The target is a virB8 family protein from Mesorhizobium australicum: MSVVGQFEISFRVLASVLSQNEAVTAANLVRYIRARETYDSRELKQNYDLAQLYSTDVASKDLTWLFTPANPQSLDKIFGRNVTVSVEIKSVSLLNRNTASVRFATTTRRDNSSTADNWVAVIKFRYTSTPLKNEWRFDNPLGFQVTDYRRDQESAPAAGSLQ

The starting design is an 83-residue minibinder: DIFKDNILVALVSIKEGEKFKIKSPDGIIGEVYYKDDRPHIFFEYDESNKDLKKDVKKLIKEIKEGLELIYSGKKIEFIVTQL

Here is the predicted structure of the unmutated complex.
């Protein structure tokens, strides 16, 4: 006889400046950046397909170019099979109803070394007016589409000094 | 992790009367529903598999952290129900 383990949690937001639509947008942005910025050969196709599902316009073309063999800087040439890039999202700021700023860190692991980088992404997005089909509802329930994605490395801040 | 991120999207988007069942490749079942004027996530797993129990506990922690990130660190009251 197998024993079924069960856990349940629920939550209530006690004081929120975010509407439900804004919370959904923040969750979609987190999922997008994790799919787009994670590099792991074991999950590469899955993450690429998910990122493209959320992408349109320039964002989709740029993502395609990152994996195109003609690109001398394509990710498979830069990283190969033995490098992983993991993502830690630090904050999501909704600048307006179509633009967000996301701060995140990447950790690139190569054999016996790792490098951490800090980034700010500026993301332009929209929601389509056409409902998605039911089988993809969890992946993109409101037709979330990123139209433009740009990231810049954060400048090193002044250190909290021991001066 | 796609399973965790799908649960997070479901939790912040769930409306009264909706229910979503999401299954991980490892056999963890997550059901998201709306009750008592708040979102709920209910997990089932094979308790005899100690790795799955550990994974569910880690997943709960990560979901709490994700919700805190999404709501920008606003006060969130988590209510734990032992079944």
């Amino acid at each position: 006889m197998s024993v079924v383990g069960q856990f349940e949690i629920s939550f209530r937001v006690l004081a929120s400046v975010l509407s439900q639509n804004e919370a959904v947008t923040a969750a979609n942005l987190v999922r997008y950046i994790r799919a787009r910025e994670t590099y792991d050969s074991r999950e590469l196709k899955q993450n690429y397909d998910l990122a493209q599902l959320y992408s349109t316009d320039v964002a989709s073309k740029d993502l395609t170019w990152l994996f195109t063999p003609a690109n001398p800087q394509s990710l498979d040439k830069i990283f190969g099979r033995n490098v992983t890039v993991s993502v830690e999202i630090k904050s999501v700021s909704l600048l307006n109803r179509n633009t967000a700023s996301v701060r995140f860190a990447t950790t690139t692991r190569r054999d016996n070394s790792s490098t951490a980088d800090n980034w700010v992404a500026v993301i332009k997005f929209r929601y389509t007016s056409t409902p998605l089909k039911n089988e993809w509802r969890f992946d993109n329930p409101l037709g979330f589409q990123v139209t433009d994605y740009r990231r810049d490395q954060e400048s090193a801040p002044a250190a909290g000094s021991l001066q | 992790d796609i399973f965790k991120d799908n649960i997070l999207v479901a939790l912040v988007s769930i409306k009264e009367g909706e229910k979503f069942k999401i299954k991980s490749p490892d056999g963890i079942i997550g059901e998201v529903y709306y009750k008592d004027d708040r979102p709920h996530i209910f997990f089932e797993y094979d308790e005899s598999n100690k790795d799955l129990k550990k994974d569910v506990k880690k997943l709960i922690k990560e979901i709490k952290e994700g919700l805190e990130l999404i709501y920008s660190g606003k006060k969130i009251e988590f209510i734990v129900t032992q079944l």

The site combines an extended strand of the target, running from about V4 to A15, with a helical surface that includes A23, A27, R31, R34, R137 and F138. The binder's third and fourth strands hydrogen-bond to the backbone on either side of the target strand, and its second helix covers the target's F7, I9 and F11. Its first helix lies against the helical surface. All structures and changes in binding described here are computed predictions, not experimental observations. Each step is compared with the reference, the best design up to that point, and substitutions always belong to the binder.

The first step, I to T at position 79, is strongly favored by the calculation. This fourth-strand residue keeps its backbone hydrogen bond to the target's S10. The binder's L83 gains a backbone bond to Q6 and its F43 now packs against I9, while its R38 gives up a hydrogen bond to S10 and leans on R12. Threonine retains the branching that suits a strand and may fit these polar surroundings better, although the contacts do not fully explain so large a gain. The variant becomes the reference.

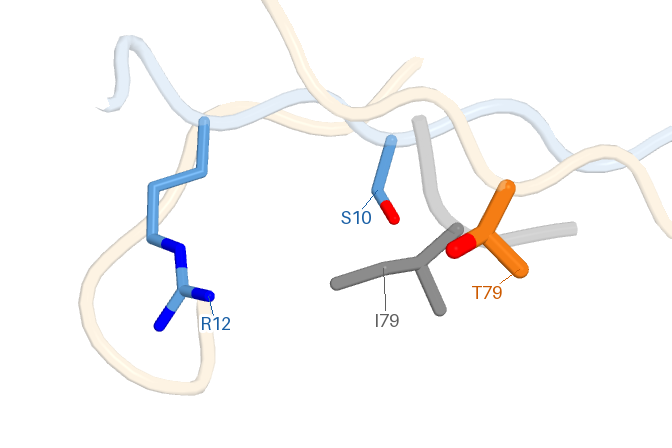
I to T at position 79 beside the target's S10 and R12, with the old side chain gray, the new one orange and target residues blue. Here and below, any dashes link polar atoms that lie close in one sampled model; the text goes by what most predictions agree on, which may be fewer bonds.

With S to A at position 13 and I to A at position 41, the design is predicted to bind better. In the first helix, residue 13 loses a backbone hydrogen bond to the target's Q20 and only grazes Q20 and V24. In the third strand, residue 41 keeps its backbone bond to the target's I9 but stops packing against it. The binder's K64 and F78 now reach I9 as F43 withdraws, which suggests repacking around the smaller side chain. Neither substitution can be credited alone, and both are carried forward.

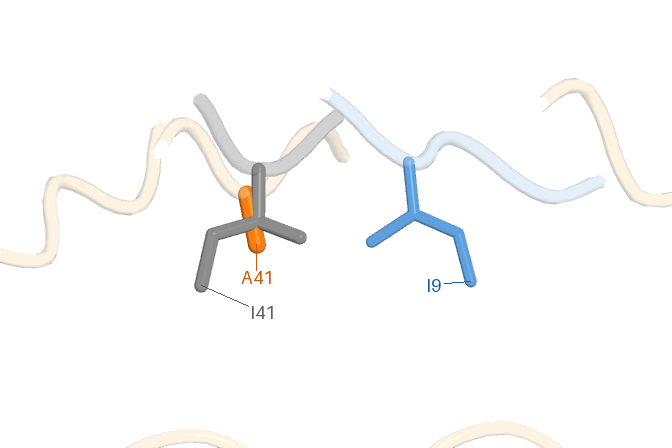
I to A at position 41, with the target's I9.

Combining L to A at position 11, F to Y at position 20 and K to T at position 53 gives a design expected to be a much weaker binder, with no reliable placement on the target. In the reference, the binder's L11 and F20 rest on the target's F11 and F138 respectively, while K53 makes no stable contact. Shrinking one hydrophobic partner and adding a hydroxyl to the other could both be costly.

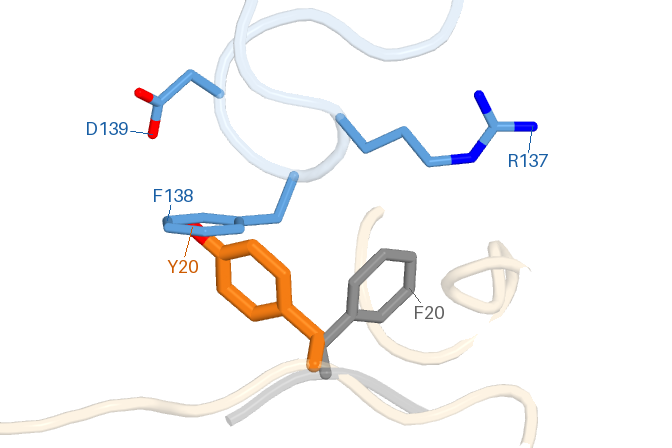
F to Y at position 20, overlaid on the earlier pose, with the target's R137, F138 and D139.

I to L at position 76 leaves predicted binding essentially unchanged. This fourth-strand side chain shifts from the target's F11 to V13, apparently trading one hydrophobic contact for a comparable one. The reference keeps isoleucine.

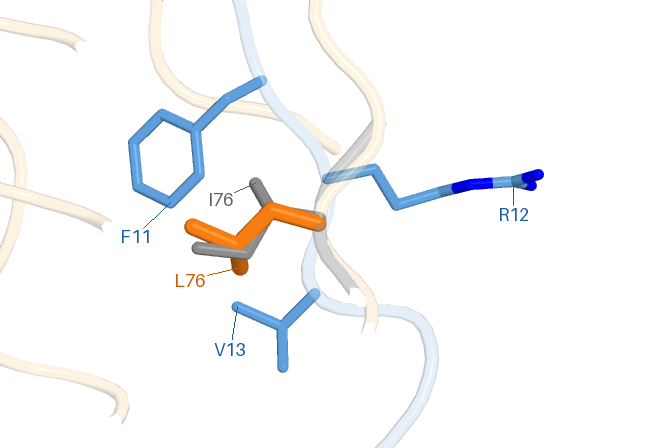
I to L at position 76, with the target's F11, R12 and V13.

D to Y at position 5 is disfavored by the calculation. The aspartate, in the first helix, lies against the target's R31 and R34 and forms a salt bridge with R34. Tyrosine touches both and also reaches V30, but the added surface seems not to repay the lost charge pair.

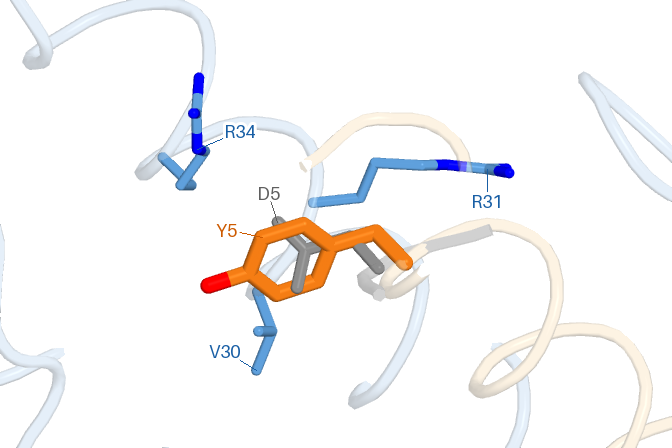
D to Y at position 5, with the target's V30, R31 and R34.

After Y to L at position 71, the design is predicted to bind far more weakly. From the second helix, tyrosine spans the target's F11, V13 and A23, whereas leucine reaches only F11. The large ring probably fills the space between the target's strand and helix in a way that a shorter side chain cannot.

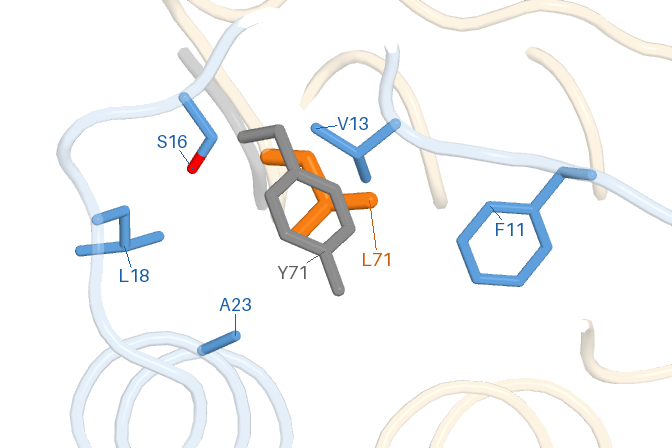
Y to L at position 71, with the target's F11, V13, S16, L18 and A23.

The next step makes I to Q at position 22, I to Y at position 70 and Y to H at position 71, and is predicted to bind much worse. No dependable pose emerges. In the reference, the binder's I22 contacts the target's F138, and its I70 sits against A23, A26 and A27. Added polarity at 22, crowding at 70 and a smaller ring at 71 are all plausible causes.

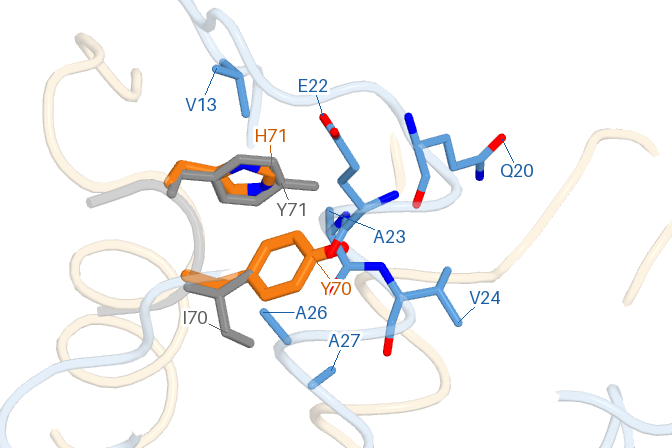
Y to H at position 71 and I to Y at position 70, overlaid on the earlier pose, with target residues including V13, A23, A26 and A27.

A to R at position 41 together with F to L at position 78 is heavily disfavored by the calculation, which cannot settle on a complex. The reference has A41 bonded to the backbone of the target's I9, and F78 packed against I9 and F11. A long, charged arginine is probably hard to accommodate in this hydrophobic region, though the step does not isolate it.

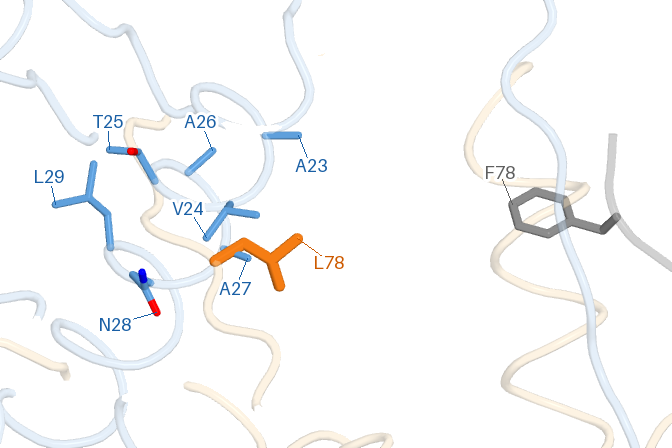
F to L at position 78, overlaid on the earlier pose, with the target's residues A23 to L29.

N to K at position 6, paired with S to Y at position 72, is expected to make a far weaker binder. The first-helix asparagine hydrogen-bonds to the target's R31. Lysine gains a salt bridge to D139 but brings a positive charge close to R31, and the neighboring binder residues I2 and D5 lose packing against L50 and R34. In the loop at 72, tyrosine meets the target's V17 and L18 where serine had no lasting contact. Repulsion may outweigh these additions, but the tyrosine could also be responsible.

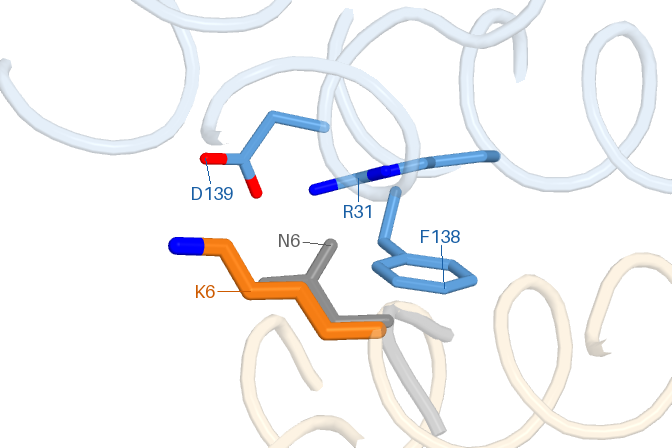
N to K at position 6, with the target's R31, F138 and D139.

V to L at position 9 is predicted to bind worse. Valine fits against the target's A27 and R31, while leucine contacts V24 and A27. The binder's I76 and F78 also lose the target's F11, so the longer first-helix side chain may disturb packing beyond its own site.

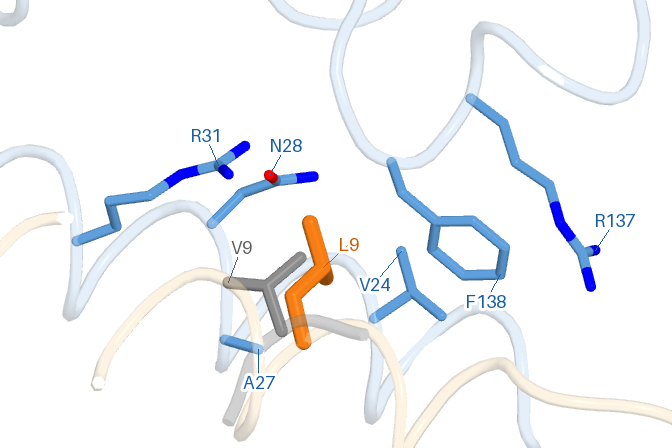
V to L at position 9, with target residues including V24, A27 and R31.

With K to L at position 57, K to N at position 74 and Q to E at position 82, the design is predicted to bind more tightly. Residues 57 and 82 contact the target's F7 both before and after, and loop residue 74 remains marginal near A15. The binder's K53 joins the packing on F7, and its A41 and F43 return to I9, while its K64 leaves I9 and its F78 leaves F11. Leucine may offer F7 a better hydrophobic partner than lysine, but the individual effects are unresolved. All three enter the reference.

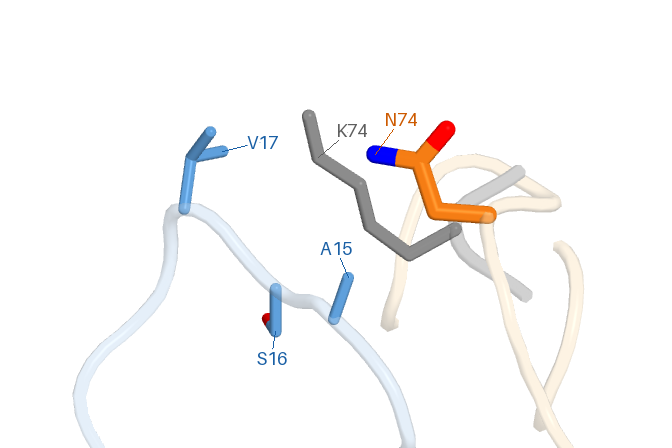
K to N at position 74, with the target's A15, S16 and V17.

The calculation strongly disfavors the combination of A to F at position 10, F to L at position 78 and T to I at position 79. The binder's position becomes uncertain. In the reference, A10 touches the target's F138, where phenylalanine may be too bulky, and F78 contacts I9. The change at 79 also reverses the large predicted gain of the first step.

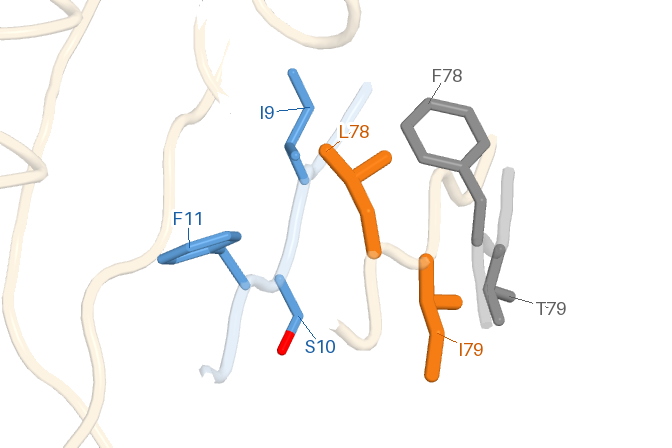
T to I at position 79 and F to L at position 78, with the target's I9, S10 and F11.

E to T at position 44 with F to Y at position 78 is predicted to bind about as well as the reference. Third-strand residue 44 keeps its contact with the target's V4 but loses a hydrogen bond to Q6, and the ring at 78 moves from I9 to F11. The changes are either tolerated or mutually compensating, and neither is retained.

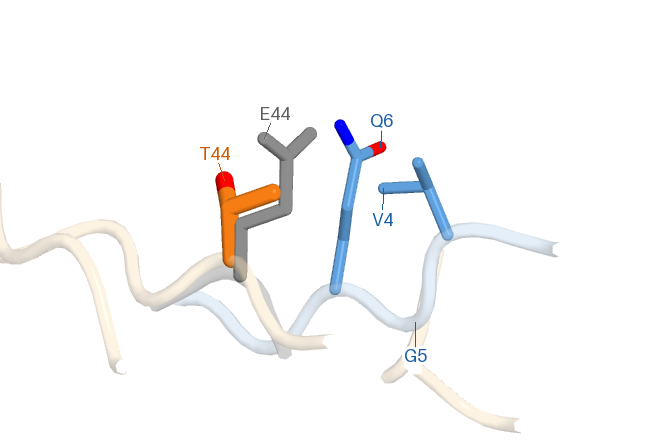
E to T at position 44, with the target's V4, G5 and Q6.

Y to F at position 33 is neither favored nor disfavored. Removing the hydroxyl from this second-strand residue ends its hydrogen bond to the target's E8, leaving only a glancing contact. That bond appears dispensable, but the reference stays as it is.

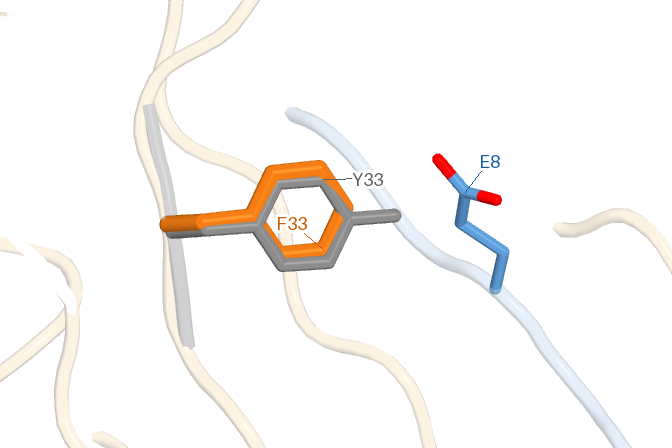
Y to F at position 33, with the target's E8.

D to A at position 5 plus F to L at position 78 yields a design expected to be a weaker binder. Alanine still touches the target's R31 but loses the salt bridge to R34, echoing the tyrosine result. Leucine contacts the target's F11 in place of I9 and may share the cost. A complex is still predicted, so L78 alone is unlikely to explain the earlier losses of pose.

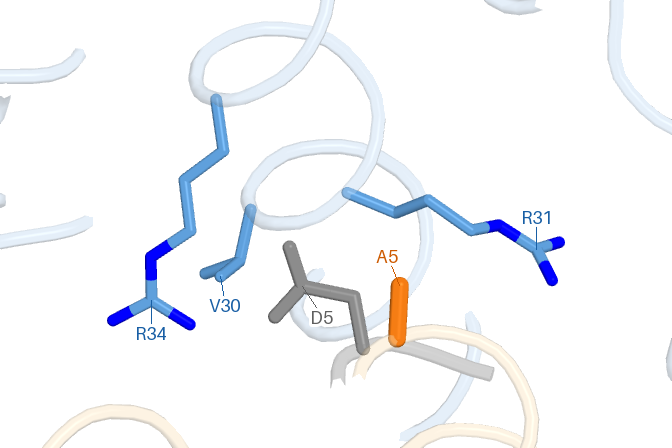
D to A at position 5, with the target's V30, R31 and R34.

L to N at position 11, K to I at position 15 and Y to G at position 71 are together predicted to bind far worse, leaving no trustworthy pose. The binder's K15 lies in a loop and only brushes the target's Q20 and R137. The likelier cause is that L11 and Y71, both hydrophobic partners of the target's F11, are removed at once.

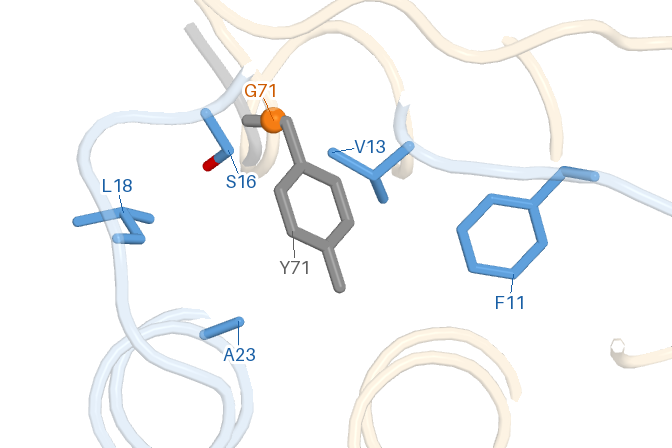
Y to G at position 71, overlaid on the earlier pose, with the target's F11, V13, S16, L18 and A23.

The best design overall carries A13, A41, L57, N74, T79 and E82. It is predicted to bind far better than the starting design, with a confidently modelled interface: DIFKDNILVALVAIKEGEKFKIKSPDGIIGEVYYKDDRPHAFFEYDESNKDLKKDVLKLIKEIKEGLELIYSGNKIEFTVTEL

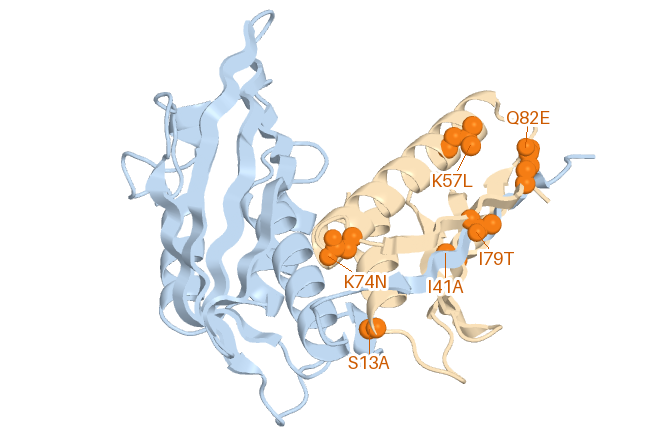
The final complex, with the target pale blue, the binder pale orange and side chains that differ from the start as orange spheres.

The predictions favor a binder that pairs with both edges of the target's extended strand and covers its F7, I9 and F11 with hydrophobic side chains. The clearest single-position preferences on the binder are threonine over isoleucine at 79, a large tyrosine at 71, a compact valine at 9, and aspartate at 5 facing the target's R34. Combined substitutions suggest, less firmly, alanine at 13 and 41, leucine at 11 and 57, an aromatic ring at 78, and asparagine at 6 beside the target's R31. Positions 33 and 76 tolerate conservative changes. The calculation argues against losing the acid at 5, lengthening residue 9 or shrinking residue 71, and, more tentatively, against placing positive charge next to the target's R31 or polar groups against its hydrophobic strand residues.